# Antibody recognition of a GNAT family N-acetyltransferase

The starting design is an antibody Fv that sits across several strands and a short helical segment of its target, a GNAT family N-acetyltransferase from Mycobacteriales. All structures and binding effects described here are computed, and none is measured in the laboratory.

Target sequence: MAHTISHDEAGQRYVLTVEGQEAGFAAYTPVEGALDFDHTVVDNKFRGQGLSKPLIAGALDDVRKNNRKIRTSCSAVARFVEKNPEYQDLLAD

Starting design: VH: QVQLVQSGAEVKKPGASVKVSCKAFGYTFTDFAIHWVRQAPGQGLEWVGWILIKNGKTNYAQKFQGRVTMTRDTSISTAYMELSRLRSDDTAVYYCARFGIGRGLSFIWGQGTMVTVSS VL: DIQMTQSPSSVSASVGDRVTIACRASESVGISLNWYQQRPGKAPQLLIYAASYLESGVPSRFSGSGSGTDFTLTINSLQPEDFATYYCQQSSKDPYTFGGGTKLEIK

Computed backbone of the complex, before any changes:
């Protein structure tokens, strides 16, 4: 139940940890003016618990905090942004 | 095309220092970290550390703390690894690499720099 | 530091064989486990990331499985070009440690 989202900048990903165990990550590739989120992975052991939502939300909250923009090559992130309009202002042109 | 080009082979005496360079081509150098990995002859791969190019922040494997320094010069898109107080067991090929996960992923490795430490 | 233990350290096999290589982490790395192939004199090449995802261009005869501490690389129907050394690497926590390698030799 308890989870954290941390930024592994050297690995270019946001990491989801559940009760001390890595449960997934959202990876990105820097592009001019934006972070292109292009892979989202949740461990099979934790799938079906809705954990991609807090992972993506935590990642995008950090992007906003750092005044960055995004692209959504990953379909999971794209769908999340479609369903959560408050993050749509992060999209790069 | 994206590539990492390293400086040439070095031969050093025990107690000396070596500084290996890694020049990046074909991408925005400041957007990525550079990792350093070494491989002694006939041995496996050993991670040395990384440097975040945009701000110079580093993290070194505990084994190398106090002996390794990683730097960069963004004006020439070049990362450096300096290893001091060399010993014979520092003889290895030293690789620089840009690790990443994603579509069009570019785990890009330099060609390696052989450093030989002998008396 | 997370220690990565590979087994076996070497294996002899024939073209067409199925080979399984194991990697064990000293503590959980979740799914942040990569597999590399290295030919003599060359830099390593990524085969598998996140335990089970094939890198672009890697033949489907390669597969990876596992999570937490126990991981497996499987090569189905070995080809002549598969005779190389294989390394696992965890990328969960710094330092990103490697296994000791598994040398795959032609029988």
């Amino acid at each position: 139940m308890a989870h954290t989202i941390s930024h592994d900048e050297a690995g270019q990903r946001y990491v989801l940890t559940v009760e001390g165990q890595e449960a997934g990550f959202a990876a990105y590739t820097p592009v001019e003016g934006a972070l292109d989120f292009d892979h989202t992975v949740v461990d099979n052991k934790f799938r079906g618990q809705g954990l991609s939502k807090p992972l993506i939300a935590g990642a995008l909250d950090d992007v906003r905090k750092n005044n960055r923009k995004i692209r959504t090559s990953c379909s999971a992130v794209a769908r999340f942004v479609e369903k959560n309009p408050e993050y749509q202002d992060l999209l790069a042109d | 095309q994206v590539q990492l080009v390293q400086s040439g082979a070095e031969v050093k005496k025990p107690g000396a220092s070596v500084k290996v360079s890694c020049k990046a081509f074909g991408y925005t150098f400041t957007d990525f970290a550079i990792h350093w990995v070494r491989q002694a002859p006939g041995q496996g791969l050993e991670w040395v550390g990384w440097i975040l190019i945009k701000n110079g922040k580093t993290n070194y494997a505990q084994k190398f703390q106090g002996r390794v320094t990683m730097t960069r010069d963004t004006s020439i898109s070049t990362a450096y690894m300096e290893l001091s107080r060399l010993r014979s067991d520092d003889t290895a090929v030293y690789y620089c690499a840009r690790f990443g996960i994603g579509r069009g992923l570019s785990f890009i490795w330099g060609q390696g720099t052989m450093v030989t430490v002998s008396s | 530091d997370i220690q990565m233990t590979q087994s076996p350290s070497s294996v002899s096999a024939s073209v067409g064989d199925r080979v399984t290589i194991a990697c064990r982490a000293s503590e959980s790395v979740g799914i942040s486990l990569n597999w590399y192939q290295q030919r003599p004199g060359k830099a390593p090449q990524l085969l598998i990331y996140a335990a089970s995802y094939l890198e672009s261009g890697v033949p489907s005869r390669f597969s990876g499985s596992g999570s937490g501490t126990d991981f497996t690389l499987t090569i189905n129907s070995l080809q002549p070009e598969d005779f190389a050394t294989y390394y696992c690497q965890q990328s969960s926590k710094d330092p990103y440690t490697f296994g000791g390698g598994t040398k795959l030799e032609i029988k």

Numbering is sequential along each chain and follows no antibody scheme. Heavy Ala33, Trp50 and Leu52 gather around target Ala10, heavy Lys54 forms a salt bridge with target Glu9, and heavy Asp31 and Phe32 rest against target Pro30. CDR-H3 reaches over the strands at target Phe25, Ala27 and Asp38. The light chain covers target Phe25, His39 and Val41, and hydrogen bonds to target Asp8, Arg13 and Glu22.

Each design is compared with the template, meaning the best design so far, which is initially this Fv.

## CDR-L1 and the heavy-chain loops

Light S32Q, in CDR-L1, greatly reduces predicted binding. The serine hydrogen bonds to target Arg13 and Glu22, whereas the glutamine design cannot be placed reliably on the target. A longer side chain may not fit so close to this charged pair.

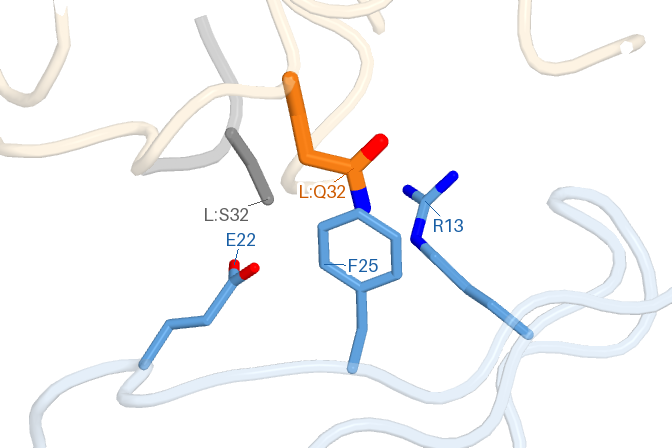
Light S32Q, with the old side chain in gray, the new one in orange, and target Arg13, Glu22 and Phe25 in blue. Only one of the repeated predictions is pictured each time, with dashes for its possible hydrogen bonds; some don't hold up in repeat predictions, and the text doesn't count them.

Heavy G102E, in CDR-H3, leaves predicted binding essentially unchanged. Glycine and glutamate both only graze target Asp38, which may be why the added negative charge matters little. Light Tyr96 gains a hydrogen bond to the backbone of target Gly11, but the mutation is not carried forward.

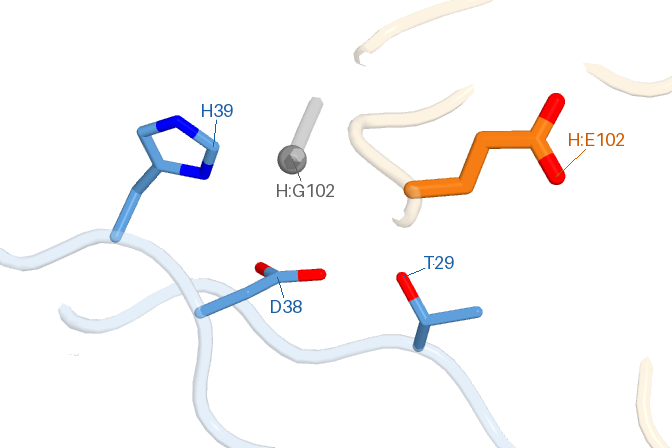
Heavy G102E with target Thr29, Asp38 and His39.

The combination of heavy D31G, F32N and G102A is strongly disfavored by the calculation. In the template, both CDR-H1 residues contact target Pro30, and the phenylalanine also meets target Gln12. Removing that packing could be costly, but the design has no dependable pose and no single mutation can be blamed.

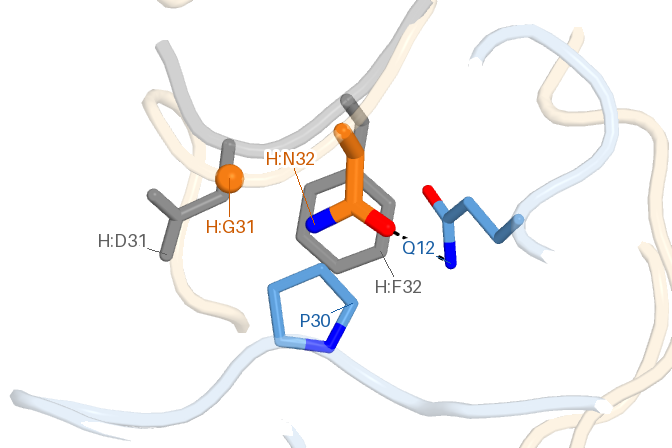
Heavy F32N and D31G with target Gln12 and Pro30.

## The light framework and the base of CDR-H3

Light Y49H, a framework mutation, improves predicted binding and enters the template. The tyrosine simply lies against target His39, while histidine keeps that contact and adds a hydrogen bond. Heavy Arg103 also comes to rest on target His39. The smaller ring, whose nitrogens can donate or accept hydrogen bonds, seems to be the better partner here.

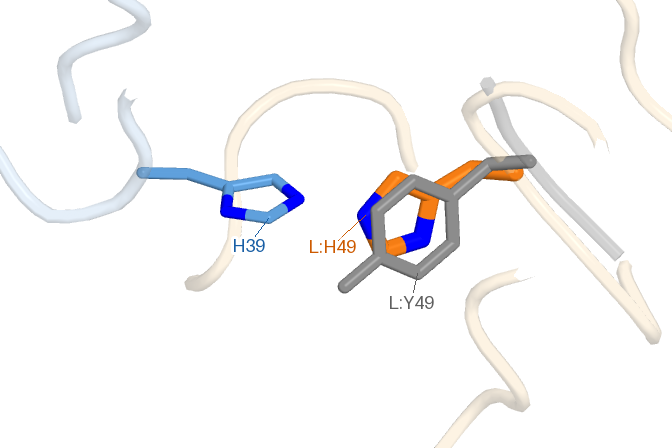
Light Y49H with target His39.

Heavy F107Y, at the base of CDR-H3, is expected to help and is also carried forward. Neither ring makes a lasting contact with the target, so the contacts do not explain the gain.

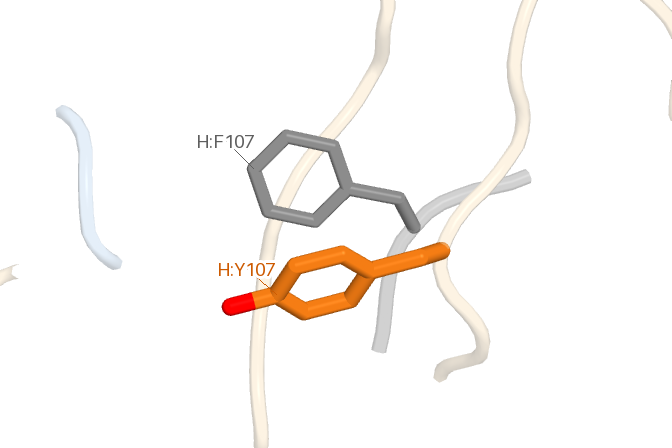
Heavy F107Y, with no target residue near enough to be drawn.

## Around target Glu22 and Thr29

Predicted binding is reduced by light S92G in CDR-L3. The serine hydrogen bonds to target Glu22, while glycine only brushes that residue and target Arg13. The likely cost is the loss of a hydroxyl suited to the carboxylate.

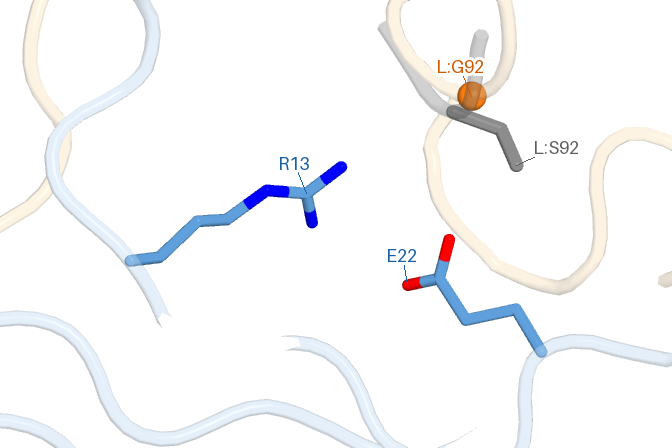
Light S92G with target Arg13 and Glu22.

Together, heavy W50F, G100T and G102R are predicted to be highly damaging. Phenylalanine preserves the CDR-H2 contact with target Ala10, and threonine trades a marginal contact with target Gly11 for one with Gln12. Unlike the glycine it replaces, arginine hydrogen bonds to target Thr29 and presses against Thr29 and Asp38. However, heavy Arg103 and Gly104 lose their backbone hydrogen bonds to target Asp38, and heavy Leu105 leaves target Thr29. This disturbance of CDR-H3 may outweigh the new contacts, although the mutations cannot be judged separately.

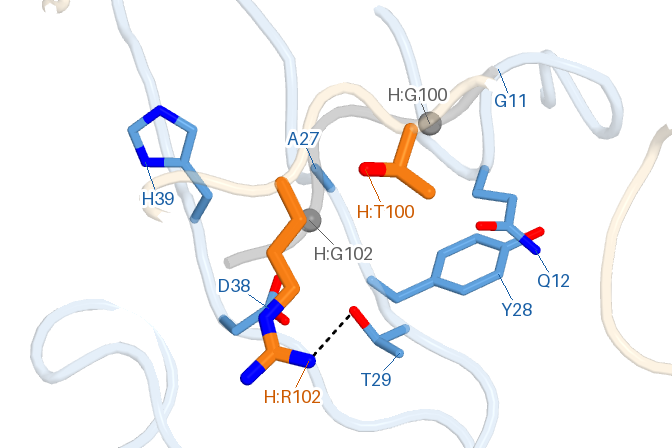
Heavy G102R and G100T with target Gly11, Gln12, Ala27, Tyr28, Thr29, Asp38 and His39.

Light G30R, in CDR-L1, is expected to hurt severely. The glycine lies just within reach of target Glu22 and Asp43, yet a positive charge near these acids yields no convincing pose. The loop may lack room for arginine, or may need a backbone shape that glycine allows.

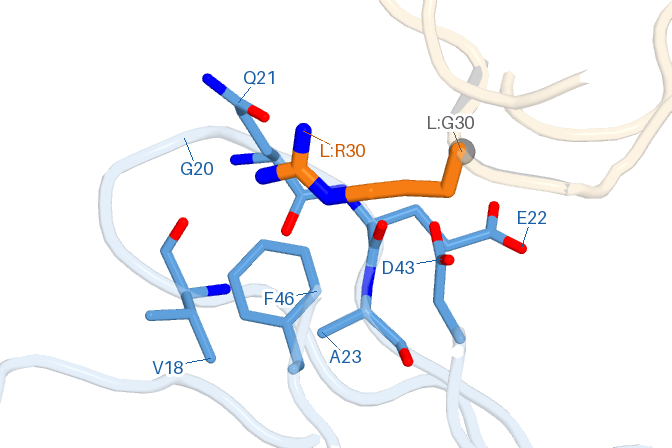
Light G30R laid onto the template's pose, with target Val18, Gly20, Gln21, Glu22, Ala23, Asp43 and Phe46.

With heavy G100M, predicted binding falls sharply. Glycine hardly meets target Gly11, whereas methionine settles against target Thr29. Heavy Arg103 again loses its backbone hydrogen bond to target Asp38, suggesting that the nonpolar side chain fits at the expense of the loop's seating.

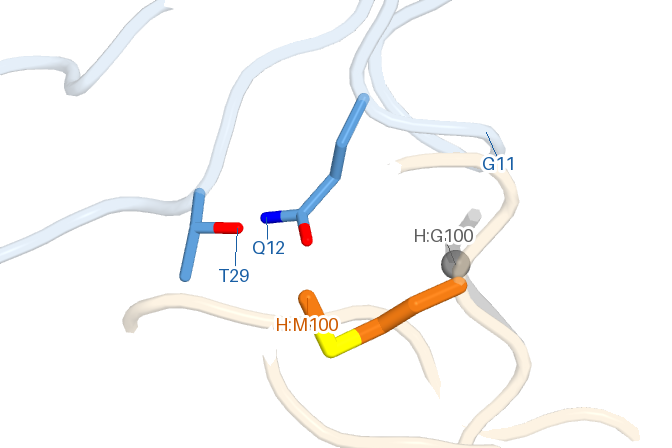
Heavy G100M with target Gly11, Gln12 and Thr29.

## Around target Ala10 and Asp38

The calculation disfavors heavy H35Y in CDR-H1. Both side chains hydrogen bond to the backbone of target Ala10, and tyrosine adds packing on that residue. The contacts leave the loss unexplained, though the larger ring might crowd its neighbors.

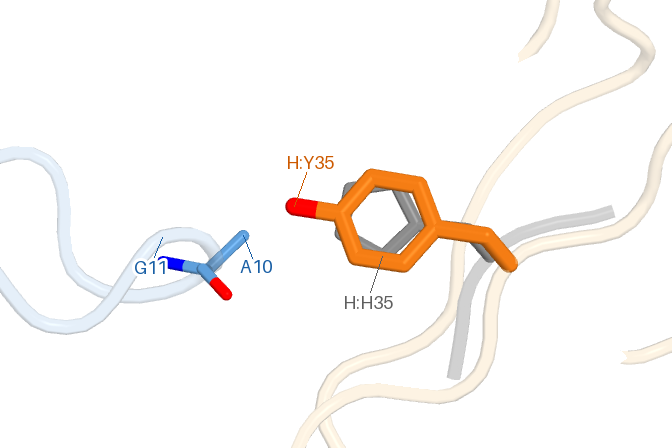
Heavy H35Y with target Ala10 and Gly11.

Heavy G104L reduces predicted binding. The glycine backbone hydrogen bonds to target Thr29 and Asp38, but leucine only skims Asp38. Heavy Arg103 also loses its backbone bond to that aspartate, while heavy Ile101 gains contact with target Arg13. A bulky side chain here probably keeps CDR-H3 from lying close to the strands.

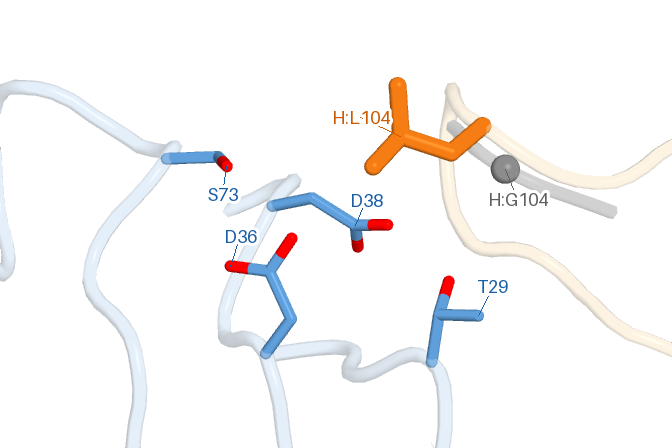
Heavy G104L with target Thr29, Asp36, Asp38 and Ser73.

Heavy R103N is predicted to be very damaging. Arginine lies along target Asp38 and His39 and bonds to Asp38 through its own backbone. Asparagine still contacts target Asp38, now bonding to the aspartate's backbone, but does not reach His39. Heavy Gly104 loses its bond to target Asp38 and heavy Leu105 its contact with target Thr29, so the long side chain may help position this whole stretch.

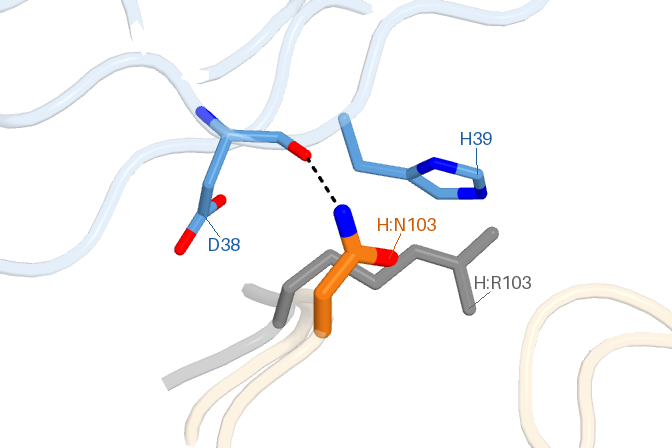
Heavy R103N with target Asp38 and His39.

## CDR-H1, CDR-H2 and CDR-L2

Combining heavy F32N and L52Y with light Y53F is expected to hurt. Heavy Asn32 exchanges packing on target Gln12 and Pro30 for a hydrogen bond to Gln12. Heavy Tyr52 bonds to target Glu9 but gives up Ala10, while light Phe53 stays against target His39 and Val41. Heavy Asp31 gains a salt bridge with target Arg68, and heavy Arg98 a hydrogen bond to target Gln12. Taken together, the new polar contacts apparently fail to repay the lost packing.

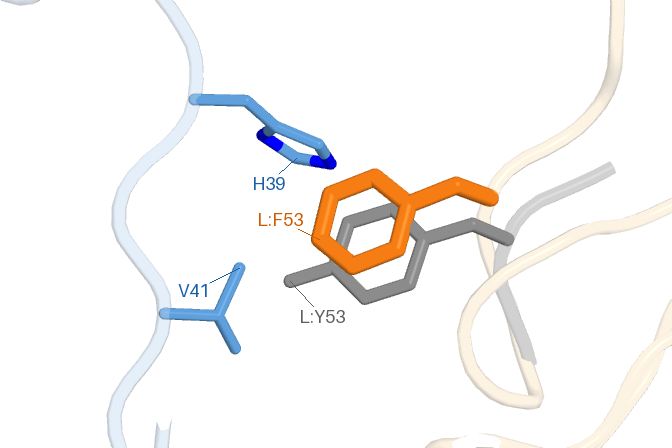
Light Y53F with target His39 and Val41.

Heavy F32Y is predicted to be tolerated, with no clear gain, and is not adopted. Either ring rests on target Gln12 and Pro30, and the added hydroxyl finds no partner on the target.

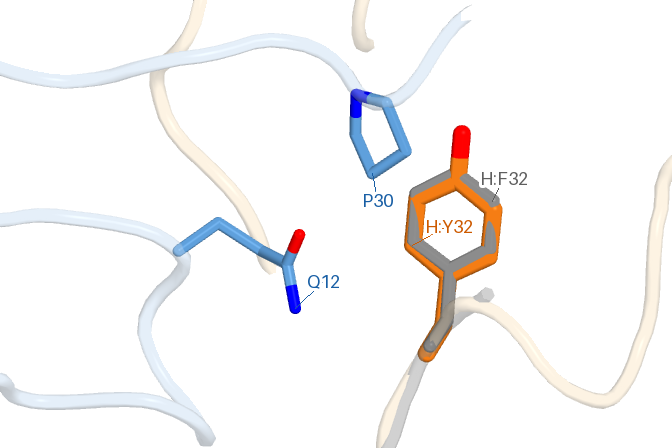
Heavy F32Y with target Gln12 and Pro30.

Heavy L52W with light A50L and Y53S greatly reduces predicted binding. In the template, heavy Leu52 contacts target Glu9 and Ala10, light Ala50 meets target Phe25, and light Tyr53 covers target His39 and Val41. No reliable pose emerges for this design. Crowding at the first two sites and loss of the ring at the third are all possible causes.

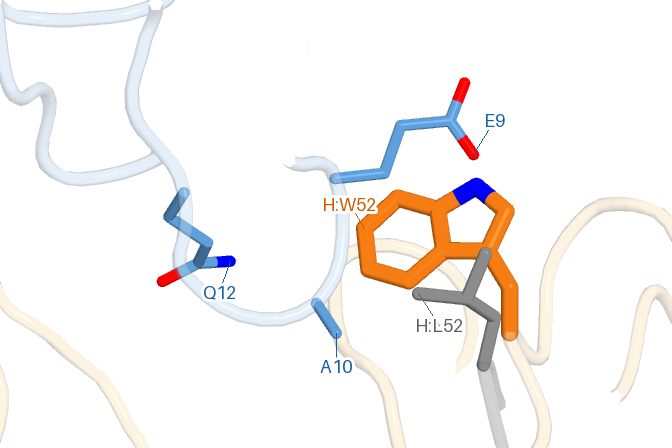
Heavy L52W with target Glu9, Ala10 and Gln12.

## The helical segment and its neighboring strands

Heavy A33V, L52I and G100H are jointly favored by the calculation, and all three enter the template. Valine keeps the contact with target Ala10, and isoleucine those with Glu9 and Ala10. Histidine, replacing a glycine that hardly met the target, both packs against and hydrogen bonds to target Gln12 and Thr29. This bridge plausibly contributes, although the design does not isolate it.

Nearby, heavy Phe32 shifts from target Gln12 to Thr29, and heavy Arg103 from target His39 to Thr29. Heavy Asn55 gains a hydrogen bond to target Glu9, while heavy Gly104 loses its backbone bond to target Asp38.

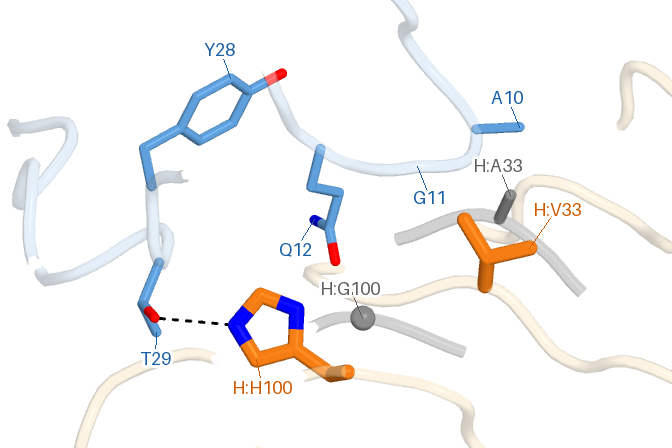
Heavy G100H and A33V with target Ala10, Gly11, Gln12, Tyr28 and Thr29.

Heavy I52K and I101W with light Y53T are expected to hurt greatly. Lysine replaces packing on target Glu9 and Ala10 with a salt bridge to Glu9, which loses its bond to heavy Asn55. Tryptophan lies against target Gly11, Arg13 and Phe25, whereas heavy Ile101 only grazed target Ala27 and His39. Threonine scarcely reaches target His39 and Val41, which the tyrosine covered. Lost packing or the bulk of tryptophan could be responsible.

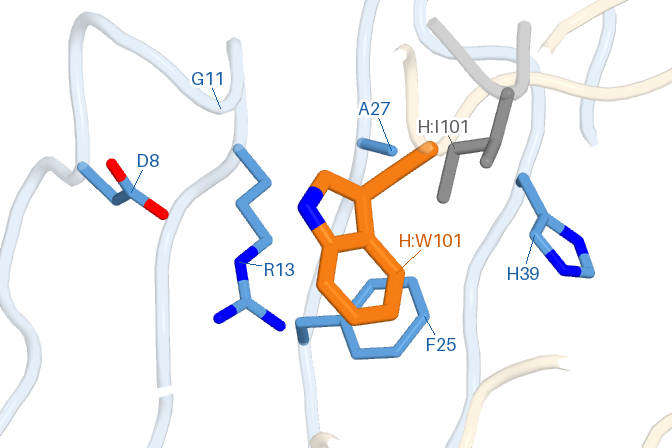
Heavy I101W with target Asp8, Gly11, Arg13, Phe25, Ala27 and His39.

Heavy H100S is strongly disfavored by the calculation. Serine loses the hydrogen bonds and packing with target Gln12 and Thr29, retaining only a faint contact with Gln12. Heavy Asn55 also releases target Glu9, and heavy Arg103 leaves target Thr29. This single mutation shows that the histidine matters in this template, probably because its polar ring spans a gap that serine cannot.

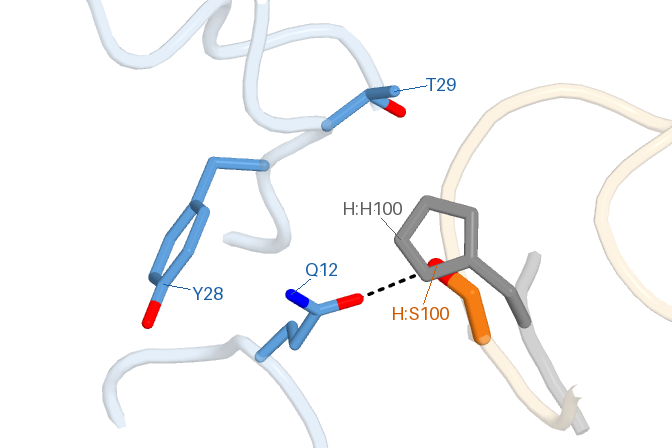
Heavy H100S with target Gln12, Tyr28 and Thr29.

## The interface as a whole

The best design carries light Y49H and heavy A33V, L52I, G100H and F107Y. Its predicted binding is greatly improved over the starting design, and its interface is modelled with confidence.

Final design: VH: QVQLVQSGAEVKKPGASVKVSCKAFGYTFTDFVIHWVRQAPGQGLEWVGWIIIKNGKTNYAQKFQGRVTMTRDTSISTAYMELSRLRSDDTAVYYCARFHIGRGLSYIWGQGTMVTVSS VL: DIQMTQSPSSVSASVGDRVTIACRASESVGISLNWYQQRPGKAPQLLIHAASYLESGVPSRFSGSGSGTDFTLTINSLQPEDFATYYCQQSSKDPYTFGGGTKLEIK

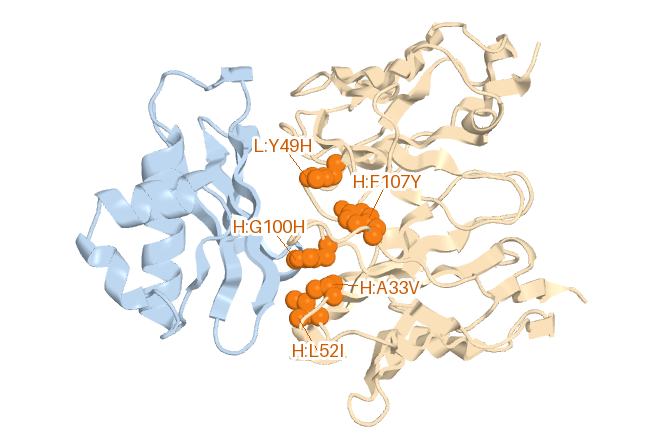
The final complex, with the target in pale blue, the binder in pale orange, and side chains that differ from the start as orange spheres.

In CDR-H3, the predictions favor histidine at heavy 100, bridging target Gln12 and Thr29, and disfavor methionine or serine there. They also favor heavy Arg103, which in the final model contacts target Thr29 and Val31, forms a salt bridge with target Asp36 and keeps its backbone bond to target Asp38. Every design that loses this backbone bond has reduced predicted binding. Glycine is preferred to leucine at heavy 104, and tyrosine to phenylalanine at heavy 107.

On the light chain, the predictions favor small hydrogen-bonding serines at 32 and 92 beside target Arg13 and Glu22, and histidine at 49 against target His39. More tentatively, since the evidence comes mostly from combined mutations, they favor aromatic rings at heavy 32 and light 53 and branched nonpolar residues at heavy 33 and 52. They argue against added bulk at light 30, light 32 or heavy 35, and against polar contacts gained at the cost of existing packing.